Target, CheW-like domain-containing protein: MGSGKNLREFQMRLSERLRQAASAPPQSAHLGVQVGDRNLLVGLSEVGEIVALPGEITPVPLTHEWFRGLVNLRGSLYGVSDLARFEGRDATSMTKSTRLLAFAPRLGLQAAIVVDRMLGLQNDASLTEMEDEGATSGPAWLGRHWRDAEGRRWTELRLEELAGDERFLAVNR

Starting nanobody, numbered sequentially along its chain: QLQLVESGGGLVQAGGSMRLSCAASRNILNLIVGWHRQAPGKQRELVAKIDWEITNYADSVKGRFTISRDNTKNTVYLQMNSLKVEDTAVYYCAALDLLTKEDYWGQGTQVTVSS

In silico complex, binder last:
Amino acid sequence: MGSGKNLREFQMRLSERLRQAASAPPQSAHLGVQVGDRNLLVGLSEVGEIVALPGEITPVPLTHEWFRGLVNLRGSLYGVSDLARFEGRDATSMTKSTRLLAFAPRLGLQAAIVVDRMLGLQNDASLTEMEDEGATSGPAWLGRHWRDAEGRRWTELRLEELAGDERFLAVNR
Amino acid sequence: QLQLVESGGGLVQAGGSMRLSCAASRNILNLIVGWHRQAPGKQRELVAKIDWEITNYADSVKGRFTISRDNTKNTVYLQMNSLKVEDTAVYYCAALDLLTKEDYWGQGTQVTVSS
Repeated sequence: MGSGKNLREFQMRLSERLRQAASAPPQSAHLGVQVGDRNLLVGLSEVGEIVALPGEITPVPLTHEWFRGLVNLRGSLYGVSDLARFEGRDATSMTKSTRLLAFAPRLGLQAAIVVDRMLGLQNDASLTEMEDEGATSGPAWLGRHWRDAEGRRWTELRLEELAGDERFLAVNR
Repeated sequence: QLQLVESGGGLVQAGGSMRLSCAASRNILNLIVGWHRQAPGKQRELVAKIDWEITNYADSVKGRFTISRDNTKNTVYLQMNSLKVEDTAVYYCAALDLLTKEDYWGQGTQVTVSS
């Protein structure tokens, strides 16, 4: 069982620690977000940015109630949707913890969702996938379920799937 | 480019308190920020980090150190209480920018705890 006997491995560990000035995740990471009473995991590669709720979201007439309107993010217009409302749940409360989670540009949709709060980066190594013996009854943009070391339950939110969902794209009534 | 500037270090007697500040050159909403320290002859270690509102601490400082952030001032703080001689180190502020995936370091600030 090697424990850093190799000088090359020792130098790599030291170099890695020096480069980990930020609390960068050691392996693939997901962002935890809270939407209503649920904890969701979003792959970091699907996230474009996280912003505080702006002072104004420009409403668009004749759109579904879950579509909050348009916001200007760094010169680009993004459509903002309330994910909880989209799922048929109570609208997300607008508090100082509320955030917009903007989709990564590679997903091909200038969209953001409203989340109740950020729950931080979640280390994949500490998550245990839950077996789901029942049929998955959720939409394609909700994935597998996980449990963390503290017993919290998490559900994967797949933004690429949401970005291609016909209901999500059809903002007009 | 993001710049991080630490302040607040210096000399303090054991049992005392000190607050370090890390001022960022732009808003910190897309940053994960941590404090690291390096004592003489030792490897740099993570002391505390803050992911939006979720905090984590090294076991050696739990209950004595508190990390916090003020988004309106673009500043992250490390409140250090009940300081011990073994807390003597250079303290570095560091950030991961989620948009660029780049890491940034401050210059470091010396904290010296005398017995």

All complexes are computer models, and the binding outcomes drawn from them are predicted rather than measured.

## Trial 1: position 33

The substitution p.Val33Tyr scores below the starting nanobody, which remains the working design. Val33, in CDR1, has no consistent contact with the target, yet the tyrosine variant cannot be placed reliably. The contacts do not explain the loss.

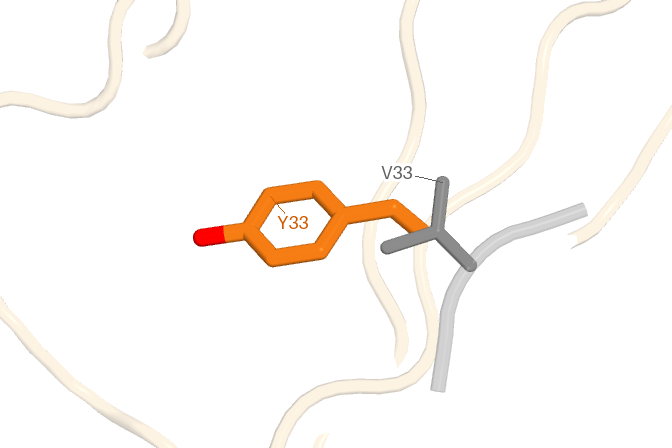
The p.Val33Tyr site, with the old side chain gray and the new one orange; target residues, blue in close-ups, are too distant to appear here. The close-ups each come from a single predicted structure, whose polar contacts are dashed; the discussion ignores those that don't recur across predictions.

## Trial 2: positions 52 and 103

Together, p.Trp52Phe + p.Asp103Asn are predicted to strengthen binding greatly, and both enter the working design. In CDR2, Phe52 keeps the tryptophan's contacts with target Ile50 and Met118 but gives up target Leu31. In CDR3, Asp103 only grazes target Arg19, whereas Asn103 hydrogen-bonds to the backbone of target Ser23.

The nanobody also repositions, bringing its Asn30, Glu53 and Lys101 against target Ile50, Ser97 and Leu44, respectively. The smaller ring may permit a closer fit, but this trial cannot apportion the gain between the substitutions.

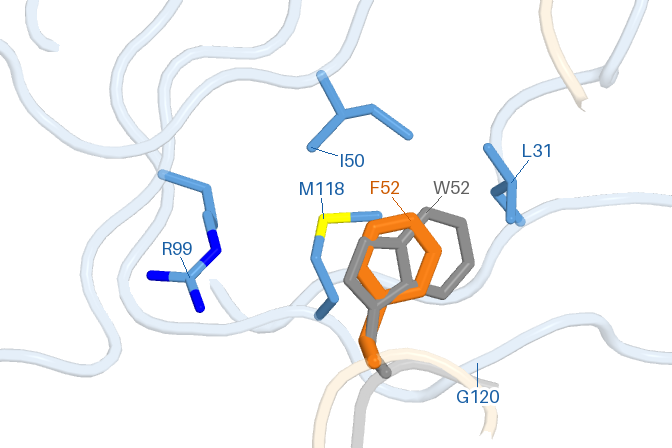
The p.Trp52Phe substitution among target Leu31, Ile50, Arg99, Met118 and Gly120.

## Trial 3: position 96

With p.Leu96Gln, the modelled interface deteriorates sharply, so leucine stays. Leu96, in CDR3, rests against target Pro25, while the glutamine variant has no dependable binding mode. A polar amide is probably a poor partner for the nonpolar proline ring.

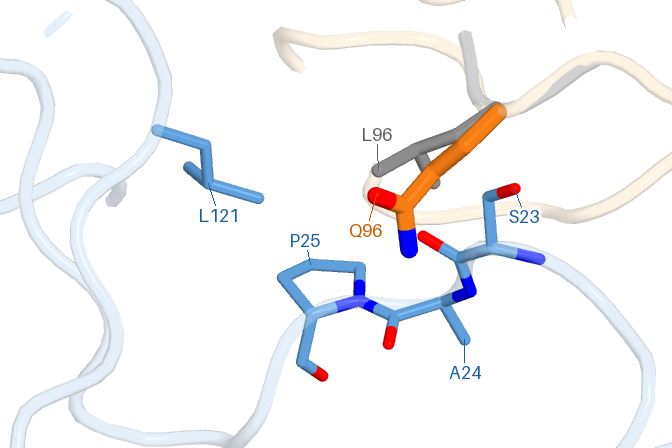
The p.Leu96Gln variant laid onto the working design's pose, near target Ser23, Ala24, Pro25 and Leu121.

## Trial 4: position 30

The p.Asn30Leu variant scores far below the working design and is dropped. Asn30, in CDR1, lies against target Ile50 and hydrogen-bonds to its backbone. A leucine side chain cannot form such a bond, which may be why the variant's placement becomes uncertain.

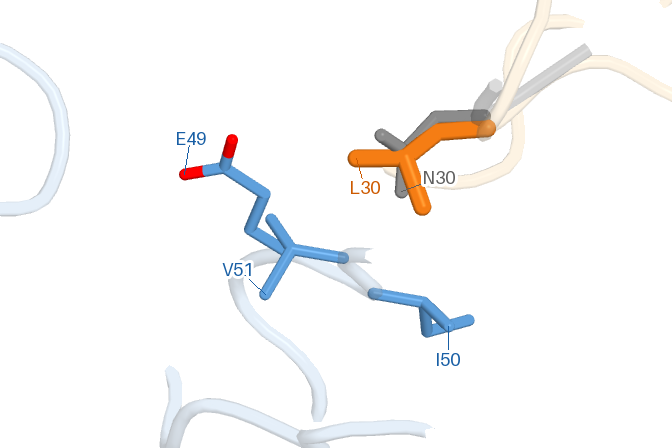
The p.Asn30Leu variant superimposed on the working design's pose, beside target Glu49, Ile50 and Val51.

## Trial 5: position 51

The substitution p.Asp51Met is expected to hurt binding severely and is not kept. Asp51, in CDR2, sits against target Gly120 and hydrogen-bonds to the backbone of target Leu121. Methionine yields no trustworthy complex, plausibly because it is longer and lacks the carboxylate that suits this close approach to the strand.

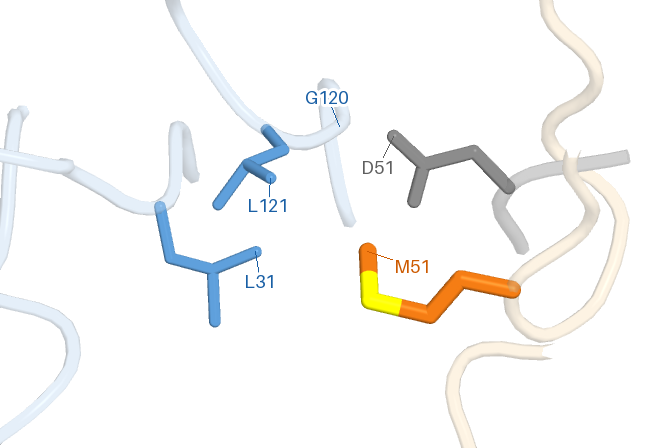
The p.Asp51Met substitution with target Leu31, Gly120 and Leu121.

## Trial 6: position 96

Much weaker binding is predicted for p.Leu96Ala, and the working design is unchanged. Leucine reaches target Pro25, but with alanine the model finds no convincing orientation. A lone methyl group likely covers too little of this surface.

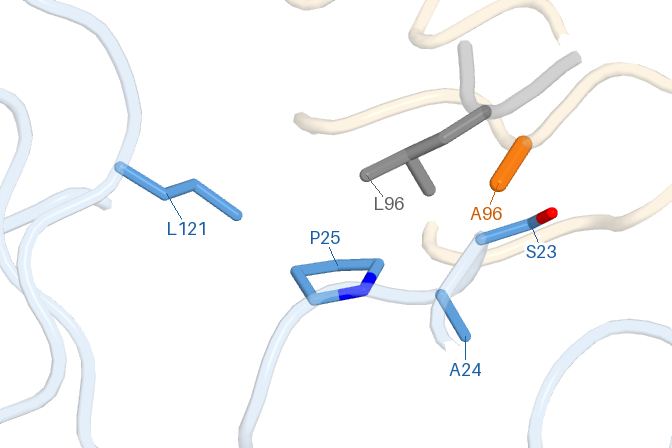
The p.Leu96Ala substitution near target Ser23, Ala24, Pro25 and Leu121.

## Trial 7: position 96

With p.Leu96Phe, the modelled interface improves, and the variant becomes the working design. Where leucine meets target Pro25, phenylalanine engages target Leu44 and Leu121. The larger ring appears to fill the space between these hydrophobic side chains, outweighing some lost packing between binder Glu53 and target Ser97.

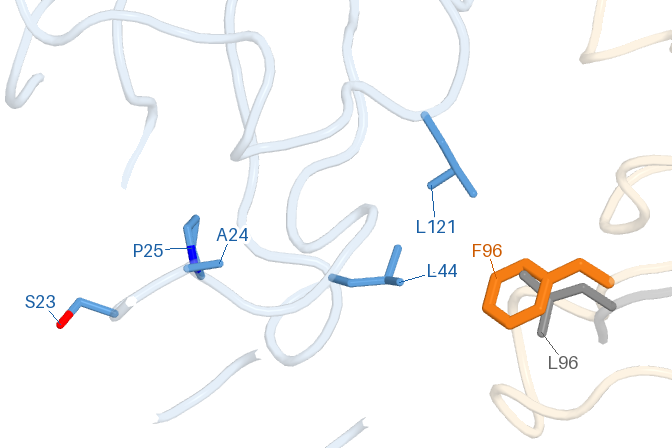
The p.Leu96Phe substitution among target Ser23, Ala24, Pro25, Leu44 and Leu121.

## Trial 8: position 96

The substitution p.Phe96Ile scores far below the working design, which keeps phenylalanine. Isoleucine touches target Pro25 in place of Leu44 and Leu121, and the nanobody shifts. Hydrophobicity alone seems insufficient, since a shorter, β-branched side chain lacks the ring's reach.

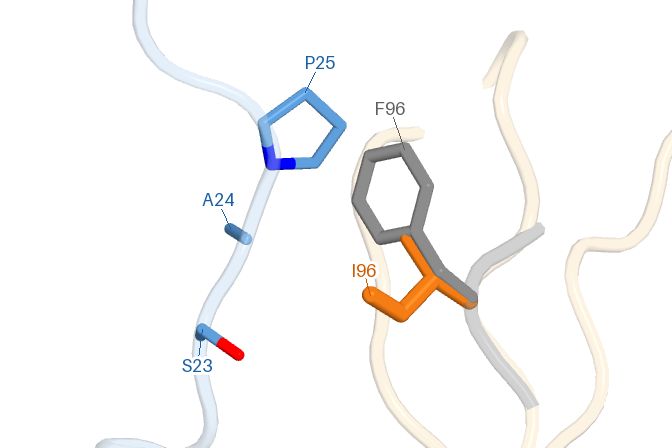
The p.Phe96Ile substitution near target Ser23, Ala24 and Pro25, with the earlier binder laid onto the new pose.

## Trial 9: positions 51 and 53

The pair p.Asp51Leu + p.Glu53Thr is predicted to weaken binding greatly, and neither is retained. Binder Asp51 contacts target Gly120 and bonds to the Leu121 backbone, while binder Glu53 forms a hydrogen bond with target Ser97 and a salt bridge with target Arg117. Without the two carboxylates, no reliable complex emerges. The loss of these polar links is a likely cause, although each substitution's share is unknown.

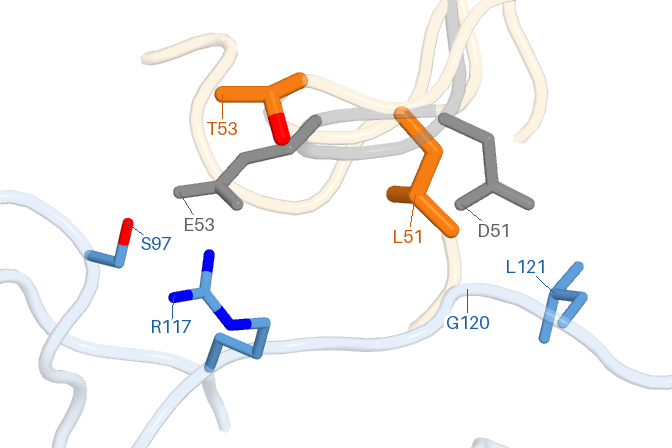
The p.Asp51Leu + p.Glu53Thr variant overlaid on the working design's pose, with target Ser97, Arg117, Gly120 and Leu121.

## Trial 10: position 52

Under p.Phe52Val, the modelled interface deteriorates severely, so phenylalanine stays. Its ring lies against target Ile50 and Met118, whereas the valine variant has no well-defined placement. Valine is probably too short to span this hydrophobic patch.

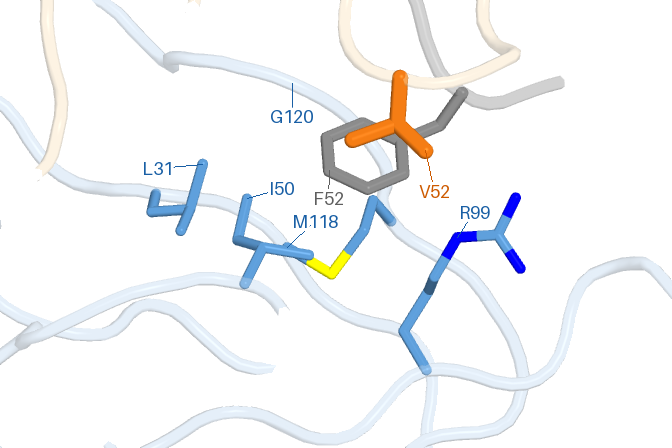
The p.Phe52Val substitution among target Leu31, Ile50, Arg99, Met118 and Gly120.

## Trial 11: position 99

The substitution p.Leu99Arg is expected to help binding and joins the working design. In CDR3, the new arginine preserves leucine's contact with target Glu49 and extends to target Arg74. A positive charge beside the glutamate may be favorable, although no salt bridge is modelled. The gain comes despite the like charge of target Arg74 nearby.

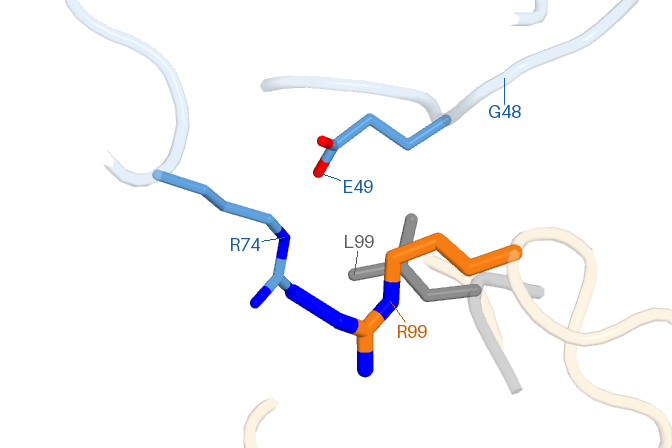
The p.Leu99Arg substitution beside target Gly48, Glu49 and Arg74.

## Trial 12: position 29

The p.Leu29Asp variant scores about level with the working design and is not adopted. Leu29, in CDR1, touches target Ile50, Val51, Ala52 and Arg99, while aspartate makes no lasting contact. The contacts do not account for this tolerance, which suggests that the leucine contributes less than its packing implies.

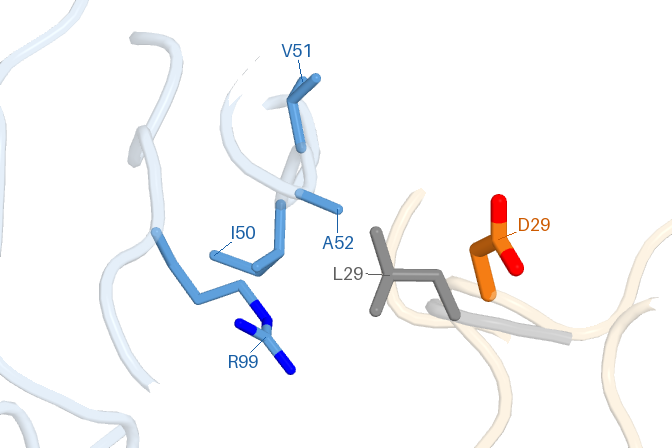
The p.Leu29Asp substitution with target Ile50, Val51, Ala52 and Arg99.

## Trial 13: position 96

Predicted binding is essentially unchanged by p.Phe96Trp, and phenylalanine remains. In the current model, Phe96 contacts target Pro25 and Leu44, to which tryptophan adds target Ala24 and Leu121. Binder Leu98 also gains target Val47 and Ile50, while binder Asn103 loses target Ala24. The site seems to accept either aromatic ring, with no net benefit from the extra bulk.

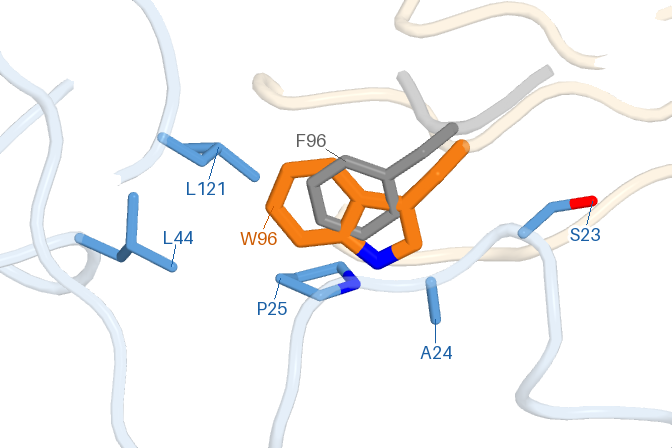
The p.Phe96Trp substitution among target Ser23, Ala24, Pro25, Leu44 and Leu121.

## Trial 14: position 103

The reversion p.Asn103Asp is expected neither to help nor to hurt, so asparagine is kept. Asn103 rests on target Ala24, whereas aspartate only brushes target Arg19 and Ala24. Elsewhere, binder framework Arg44 gains contact with target Leu18. This result points to p.Trp52Phe as the main source of the gain in trial 2, although the background has since changed.

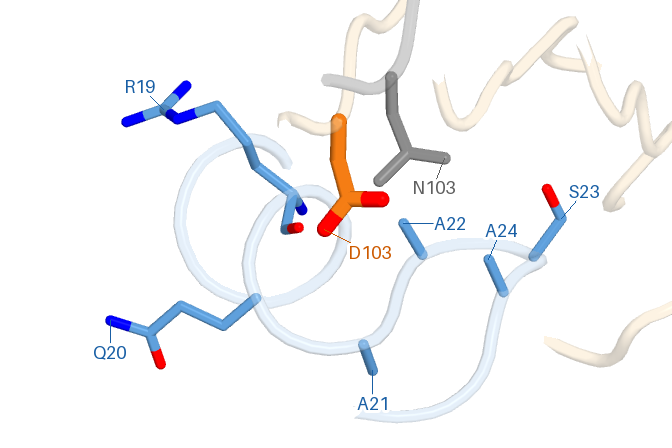
The p.Asn103Asp substitution alongside target Arg19 through Ala24.

## Trial 15: position 52

The substitution p.Phe52Leu is predicted to weaken binding and is set aside. Leucine still meets target Ile50 and Met118. However, binder Glu53 trades its bonds to target Ser97 and Arg117 for a salt bridge with target Arg99, and binder Asn103 leaves target Ala24. The flat phenyl ring may therefore position its neighbors as well as cover the patch.

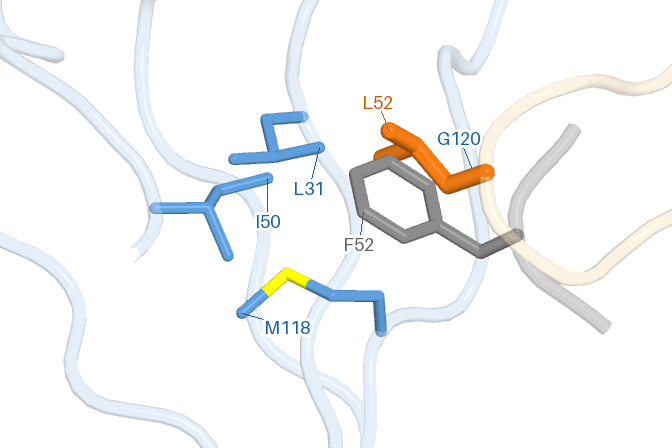
The p.Phe52Leu substitution with target Leu31, Ile50, Met118 and Gly120.

## Trial 16: position 103

With p.Asn103Ser, the modelled interface is about as good as before, and the working design stands. Serine exchanges the contact with target Ala24 for packing and hydrogen bonds at target Ser23, involving both backbone and side chain. Binder Leu98 also gains target Leu31. The new bonds bring no evident advantage, perhaps because they merely replace bonds to water.

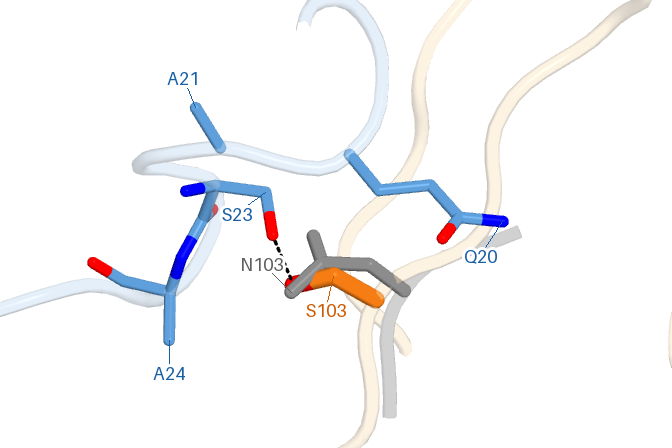
The p.Asn103Ser substitution near target Gln20, Ala21, Ser23 and Ala24.

## Trial 17: position 32

The p.Ile32Thr variant scores below the working design, so isoleucine is retained. Both side chains contact target Leu121 from CDR1. Threonine is smaller and carries a hydroxyl, which probably makes it a poorer match for that leucine.

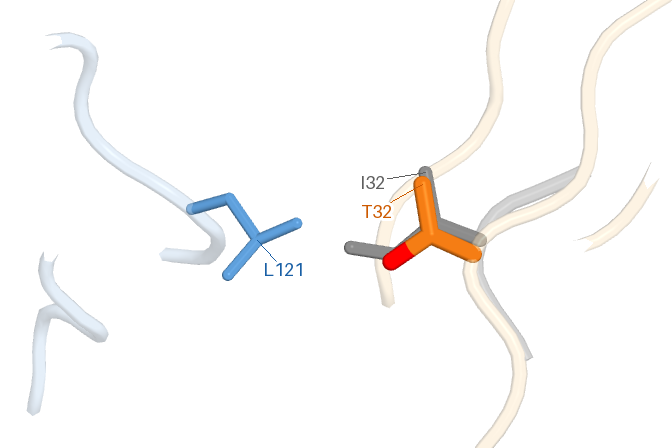
The p.Ile32Thr substitution beside target Leu121.

## Resulting design and target preferences

The best design overall carries p.Trp52Phe + p.Leu96Phe + p.Leu99Arg + p.Asp103Asn. It scores far above the starting nanobody, and its interface is modelled with confidence.

Final sequence: QLQLVESGGGLVQAGGSMRLSCAASRNILNLIVGWHRQAPGKQRELVAKIDFEITNYADSVKGRFTISRDNTKNTVYLQMNSLKVEDTAVYYCAAFDLRTKENYWGQGTQVTVSS

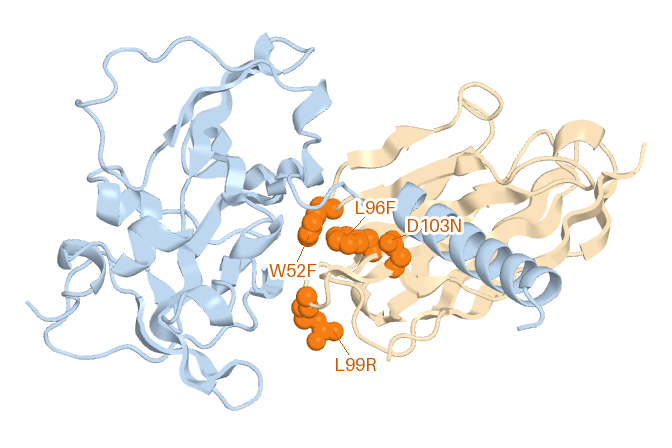
The whole final complex, with the target pale blue, the binder pale orange and side chains that differ from the start shown as orange spheres.

The predictions favor aromatic side chains at two binder positions. Phenylalanine does best among those tried at 52, against target Ile50 and Met118, and either phenylalanine or tryptophan suits 96, against target Pro25 and Leu44. Nonpolar isoleucine is preferred to threonine at 32, facing target Leu121, and arginine to leucine at 99, beside target Glu49.

The models also favor keeping the polar links. Binder Asn30 and Asp51 bond to the target backbone at Ile50 and Leu121, respectively. Binder Glu53 pairs with target Ser97 and Arg117, although it is never varied alone. Binder position 29 tolerates aspartate, and 103 accepts asparagine, aspartate or serine.

On the binder, the predictions argue against hydrophobic replacements at 30 and 51, smaller aliphatic residues at 52 and 96, glutamine at 96, and tyrosine at 33.